How does a binder grip a surface where oily, polar and charged groups lie side by side? This site, on a peptidase inhibitor family I36 protein from Spongiactinospora rosea, mixes aromatic rings and small alanines with arginine, aspartate and exposed loop backbone. The binder is a nanobody, numbered sequentially along its chain. All structures and binding outcomes here are computed, and none has been measured.

Target: MRSTMKRAGLVAAALVAGLLTFPGTPNAFGGDCTHFGSPGYAQVYTDTTYGGDCFEWLNGHYNAALPSYVRYKVSSLRSWASKPGETVFLHSNRDGLTFQVVAGEAWAAVPGWFNDKADFAG

Starting nanobody, the first working design: QVQLQESGGGLVQPGGSLRLSCTASESIDSFNAMGWYRQISGKERELVARIFRDLGDIDYSDSVKGRFTITRDNTKNTVYLQMNSLKRGDTAVYYCNAFSFIRGKATNIWGQGTQVTVSS

The two are predicted to dock like this:
Amino acid sequence: MRSTMKRAGLVAAALVAGLLTFPGTPNAFGGDCTHFGSPGYAQVYTDTTYGGDCFEWLNGHYNAALPSYVRYKVSSLRSWASKPGETVFLHSNRDGLTFQVVAGEAWAAVPGWFNDKADFAG
Amino acid sequence: QVQLQESGGGLVQPGGSLRLSCTASESIDSFNAMGWYRQISGKERELVARIFRDLGDIDYSDSVKGRFTITRDNTKNTVYLQMNSLKRGDTAVYYCNAFSFIRGKATNIWGQGTQVTVSS
Repeated sequence: MRSTMKRAGLVAAALVAGLLTFPGTPNAFGGDCTHFGSPGYAQVYTDTTYGGDCFEWLNGHYNAALPSYVRYKVSSLRSWASKPGETVFLHSNRDGLTFQVVAGEAWAAVPGWFNDKADFAG
Repeated sequence: QVQLQESGGGLVQPGGSLRLSCTASESIDSFNAMGWYRQISGKERELVARIFRDLGDIDYSDSVKGRFTITRDNTKNTVYLQMNSLKRGDTAVYYCNAFSFIRGKATNIWGQGTQVTVSS
């Protein structure tokens, strides 16, 4: 499922895969990309220009590690706006770096200082 | 304020084993990740191993993969590092870390460190 081919059209079925919470922890929603163009979703990709594997979450509802198939591999991203001023945060804990994307932005290539470094999203 | 208490460091011969423990003063369920970093004399602190709360997977540095094992016991608020086949290059101060990233805010809690010395 981690192929680059999920970008064709809107897929109505959503699977919140890869979001495991222990008892008593806040829920997080993320999974393989199926909500292309859907308001409120953030999507990260392992290749530039929205290629490679893709992981998505509902913005504001995911504060967790990126799954291993995209961790340390994020090279492009999209933020599908849900509210004015809403921000997508990616973090590299290894390097102490945070990359901030405003709602509605798309980055066909993340800046070199952050490329392939993200391990958390929130 | 959460505190992390490490134990289990010491002197060991090459090829030997040690088990490090890190106990948190509060529930470890409140952190996105816990793990171990080390500082080899004259170098920057580097990741050794960490376990992610939500996905349960583990991130090992290449230099320890296959030799070290991290485990987590939520009922004891404790993370362990089993270090096998120790080499002189593993000599370092080992630090426990607890990490959260929530709405753009990164929080790191560090232990005071425990010395591991492989017989030189």

Q: Binder D54, in CDR2, rests against target A64. What does D54E do?

A: The model finds binding about as likely as before. Glutamate only brushes target G24 to N27, A64 and A65, so its extra reach seems to find no firm partner. The working design stays.

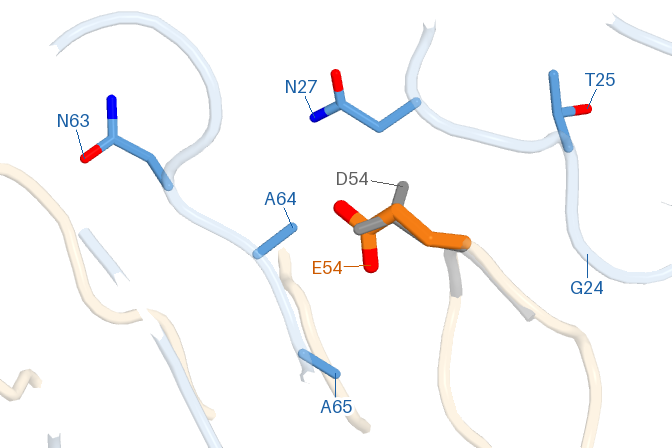
D54E near target G24, T25, A64 and A65, with the old side chain gray, the new one orange and target residues blue. In every panel, a dashed line is a polar contact in that particular model; the text counts only contacts that most of the models share.

Q: What if D54E comes with L55I, which changes the CDR2 leucine lying against target P67?

A: The predicted chance of binding is essentially unchanged. E54 rests on target A64, while I55 grazes target L66, P67 and R71. Both edits preserve their chemical class, which may explain the tolerance. Neither is kept.

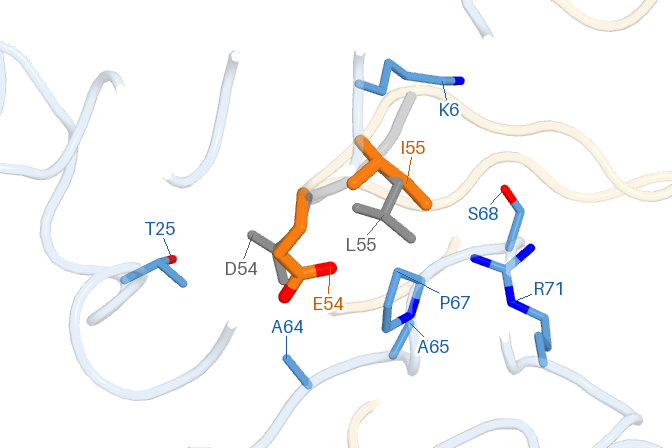
D54E and L55I near target A64, A65, P67 and R71.

Q: In CDR3, binder F101 lies against target F89, L90, H91, T98 and F120 to G122. How does F101E fare?

A: This candidate is far less likely to bind, by the model, and is dropped. It has no reliable placement on the target. A carboxylate is probably costly to bury in this largely nonpolar patch.

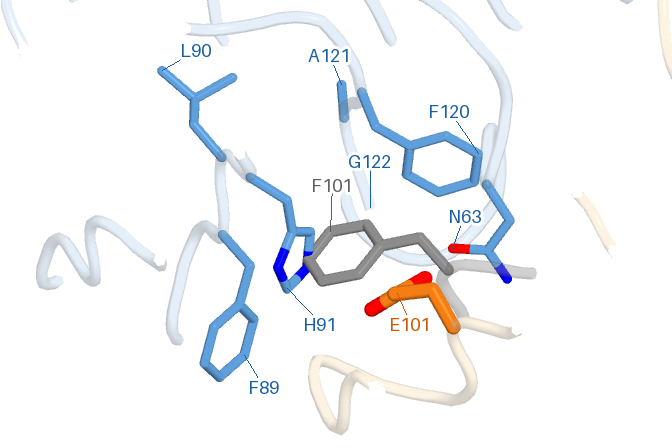
F101E among target F89, H91 and F120.

Q: Binder F52, in CDR2, touches target A65, R71 and F120, and binder L55 touches target P67. What follows from F52L with L55I?

A: The model rates the pair more likely to bind, and this becomes the working design. L52 and I55 both settle against target A65. Aliphatic side chains may fit well around its small methyl group, though neither edit can be credited alone.

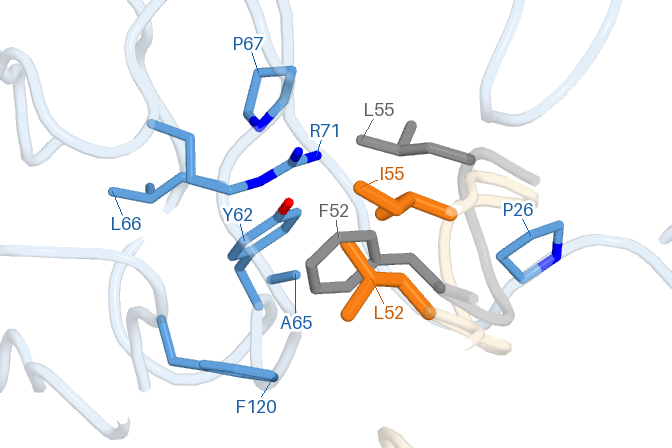
F52L and L55I near target A65, P67, R71 and F120.

Q: What happens when F101S puts serine in place of the ring beside target F89, H91 and F120?

A: Binding becomes much less likely in the model, so F101 stays. No dependable pose emerges. Serine is uncharged, which suggests that losing nonpolar bulk is damaging even without a buried charge.

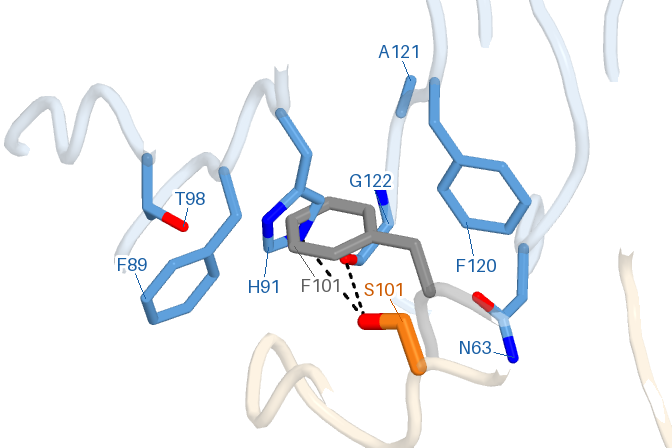
F101S among target F89, H91 and F120.

Q: Binder R50, in CDR2, hydrogen-bonds to target Y72 and forms a salt bridge with target D119. Binder I102, in CDR3, touches target N63. How do R50F and I102Q fare?

A: The predicted likelihood of binding falls sharply, and both are discarded. The model cannot settle on a complex. Phenylalanine can make neither of arginine's polar links, a plausible cause, but I102Q may contribute.

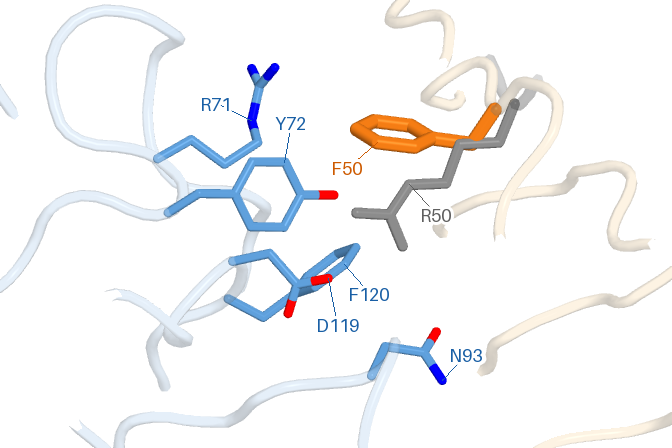
R50F, laid onto the earlier pose, near target Y72 and D119.

Q: Binder L52 sits against target A65, and binder F101 against the patch around target H91 and F120. What comes of L52H with F101R?

A: The candidate is far less likely to bind, by the model, and is set aside. Its position on the target is uncertain. Both edits put polar groups where nonpolar ones packed, so either could be responsible.

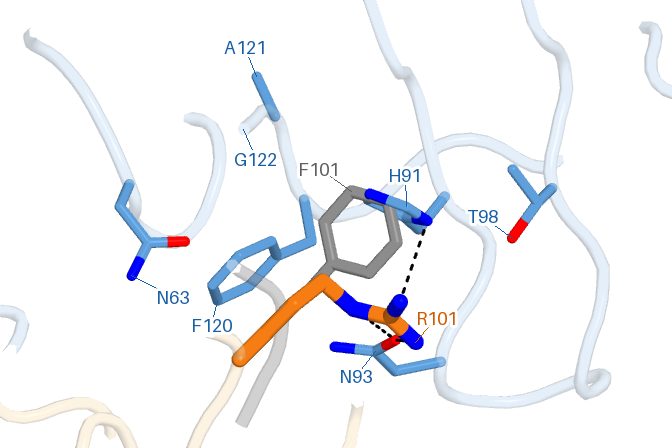
F101R near target N63, H91 and F120.

Q: Binder D54 now just brushes target N63 and A64, while G104, in CDR3, grazes target F89 and G122. What about D54E with G104P?

A: Modelled binding is much less likely, leaving the working design as it is. There is no trustworthy pose. Since D54E was tolerated earlier, suspicion falls on proline, which restricts the backbone and lacks an amide hydrogen, though it is not tested alone.

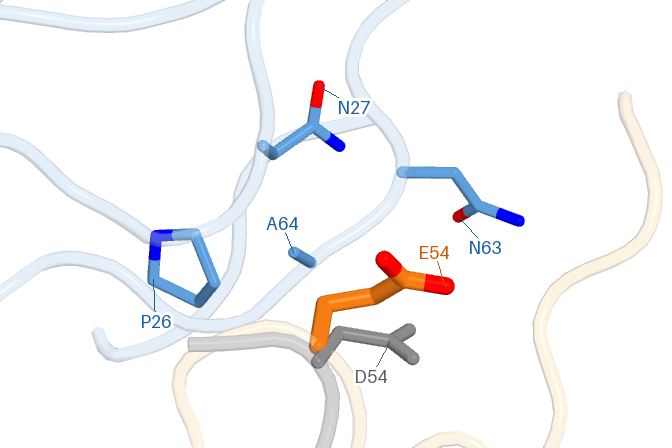
D54E near target N27, N63 and A64.

Q: Binder D59, in CDR2, touches and hydrogen-bonds to target Y72. Binder F99, in CDR3, lies against target H91, N93 and F120. What do D59E and F99W do?

A: Together they make binding far less likely in the model, and neither is retained. No convincing arrangement results. A longer acid could misalign the hydrogen bond, or the larger ring could crowd its neighbours.

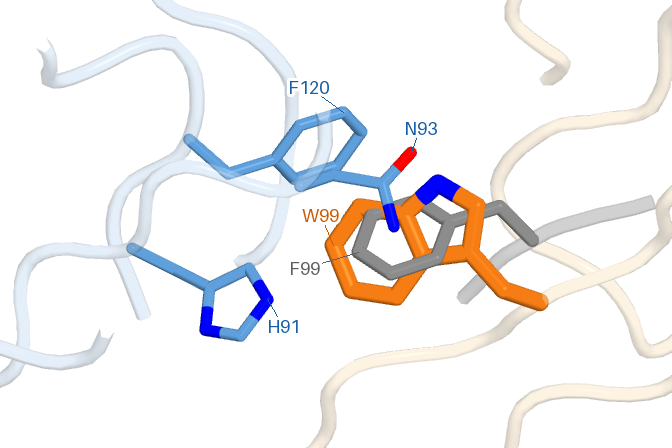
F99W beside target H91, N93 and F120.

Q: Binder D57, in CDR2, forms a salt bridge with target R71. What if D57R accompanies F99I, which replaces the ring against target H91, N93 and F120?

A: The model judges this candidate much less likely to bind, and it is dropped. Its pose is unresolved. Arginine facing arginine would turn attraction into repulsion, and isoleucine lacks a flat aromatic face, but the two effects cannot be separated.

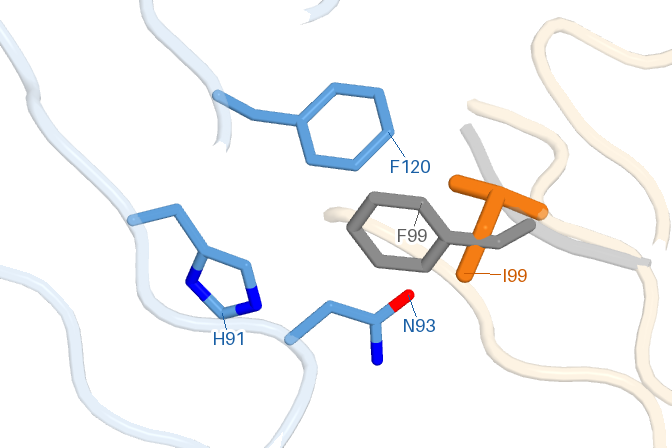
F99I, laid onto the earlier pose, beside target H91, N93 and F120.

Q: Binder L52 touches target A65, and N108, in CDR3, hydrogen-bonds to target N93. How does L52F with N108D compare?

A: It is less likely to bind, by the model, and is not kept. F52 reaches target A65, R71 and F120 again, and binder R50 gains a hydrogen bond to target N93, but D108 only skims N93. Losing the asparagine's hydrogen-bond donor may matter, as may the ring's return.

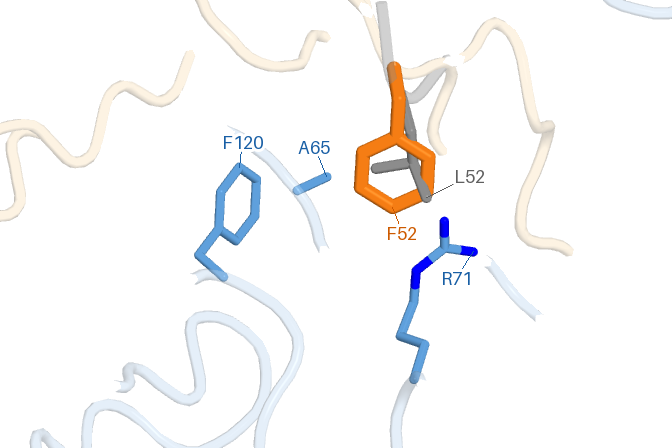
L52F near target A65, R71 and F120.

Q: Binder F101 still spans target F89 to H91, T98 and F120 to G122. What does F101L do?

A: The predicted likelihood of binding rises, and F101L joins the working design. Leucine nestles against target N63, H91 and F120, while binder F99 loses touch with target H91 and binder I102 with target N63. Given the glutamate and serine results, this patch appears to need nonpolar bulk, though not a ring.

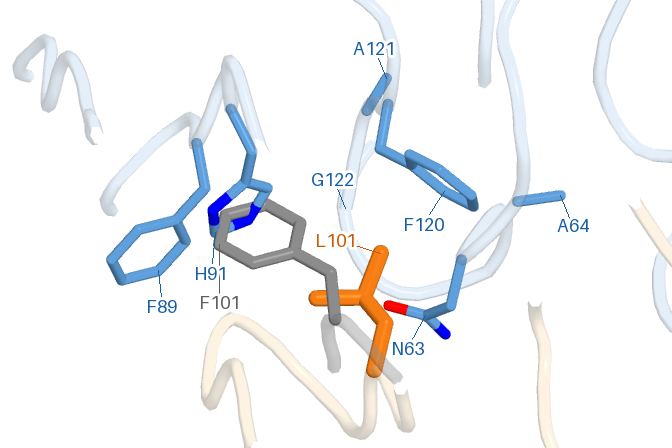
F101L among target N63, H91 and F120.

Q: Binder R53, in CDR2, has no steady contact with the target. What is the effect of R53I?

A: Binding is more likely, by the model, so R53I is carried forward. I53 merely grazes target G24, but neighbouring binder D54 gains a hydrogen bond to the backbone of target A65. The benefit may be indirect, through the way CDR2 sits.

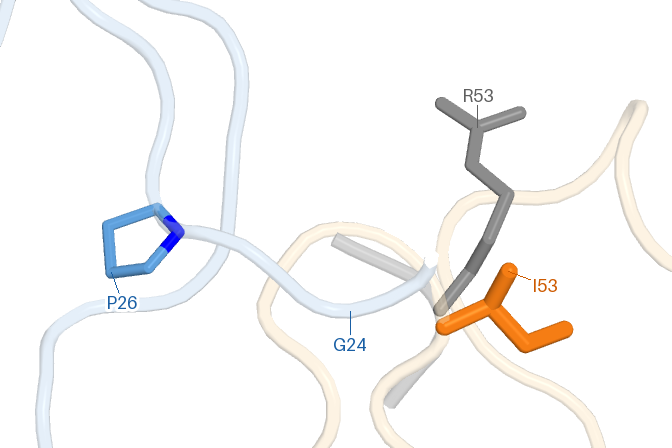
R53I near target G24 and P26.

Q: Binder D54 now touches target A64 and A65 and holds that backbone hydrogen bond, while I58, in CDR2, has no steady partner. What follows from D54E with I58T?

A: The model makes this pair less likely to bind, and both are discarded. E54 keeps only its contact with target A64, and T58 brushes target R71. The missing hydrogen bond is a possible cause, although I58T could share the cost.

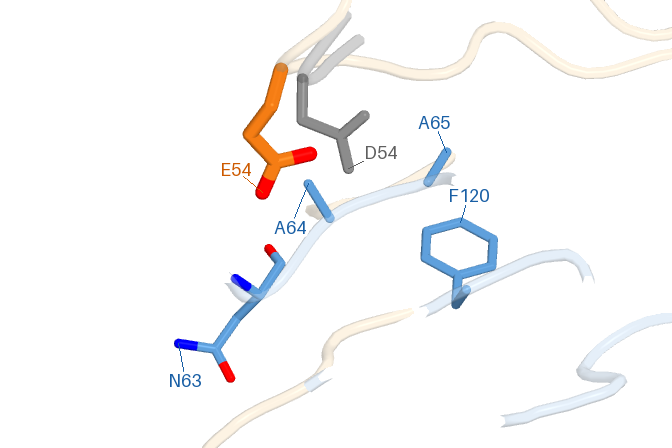
D54E near target N63, A64 and A65.

Q: How does D54E alone fare, replacing the aspartate that touches target A64 and bonds to the A65 backbone?

A: The chance of binding drops in the model, so D54 stays. Glutamate rests on target A64 without the hydrogen bond, although binder N32 gains contact with target F120. The same edit was neutral before that bond existed, suggesting that aspartate's shorter reach matters once the loop is positioned to use it.

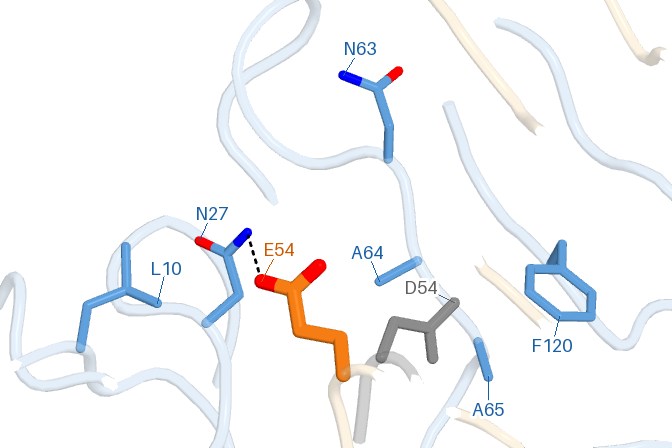
D54E near target N63, A64, A65 and F120.

Q: Binder S100, in CDR3, makes no lasting contact with the target. What does S100L do?

A: This candidate is less likely to bind, by the model, and is not adopted. L100 finds no steady partner either. The backbone of binder G104 gains hydrogen bonds to target N63 and H91, while binder L101 loses target G122. The loop seems to shift, but these contacts do not clearly explain the decline.

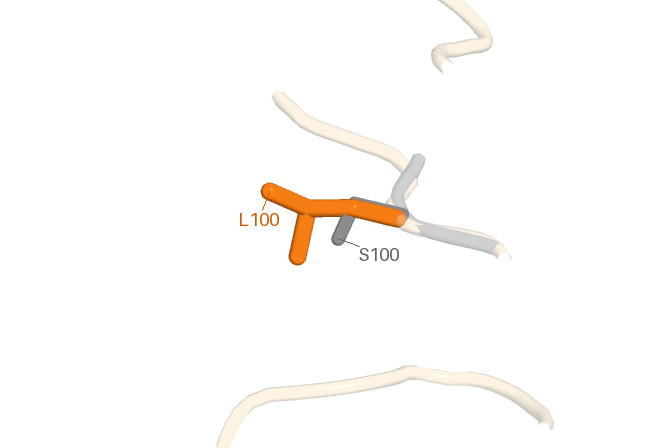
S100L, with no target residue close enough to be drawn.

The best design overall carries F52L, R53I, L55I and F101L. By the model, it is far more likely to bind than the starting nanobody, and its predicted interface is confident.

Final design: QVQLQESGGGLVQPGGSLRLSCTASESIDSFNAMGWYRQISGKERELVARILIDIGDIDYSDSVKGRFTITRDNTKNTVYLQMNSLKRGDTAVYYCNAFSLIRGKATNIWGQGTQVTVSS

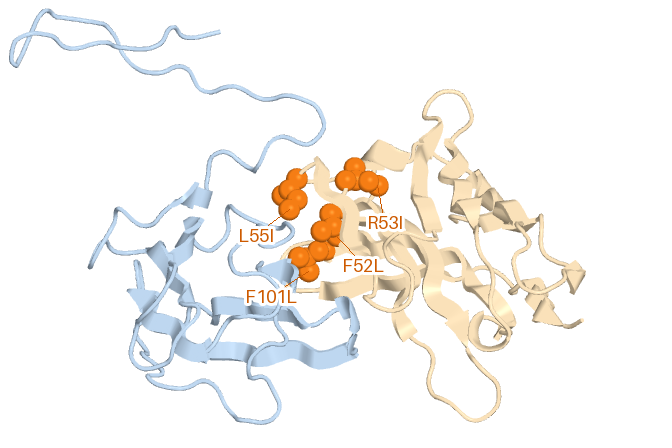
The whole final complex, with the target pale blue, the binder pale orange and side chains that differ from the start as orange spheres.

For this target, the predictions favor nonpolar packing bordered by well-matched polar groups. Binder position 101 prefers leucine against target N63, H91 and F120, with F99 alongside on target N93 and F120. In CDR2, they favor L52 and I55 together around target A65, isoleucine at 53, and a short aspartate at 54 to meet the A65 backbone.

The modelled polar links pair binder R50 with target D119 and Y72, binder D57 with target R71, binder D59 with target Y72, and binder N108 with target N93, while the backbone of binder G104 bonds to target G122. These residues look worth preserving, though each was changed only alongside another edit. The predictions argue against charged or small polar side chains at binder position 101, leucine at 100, and glutamate at 54 once the backbone hydrogen bond has formed.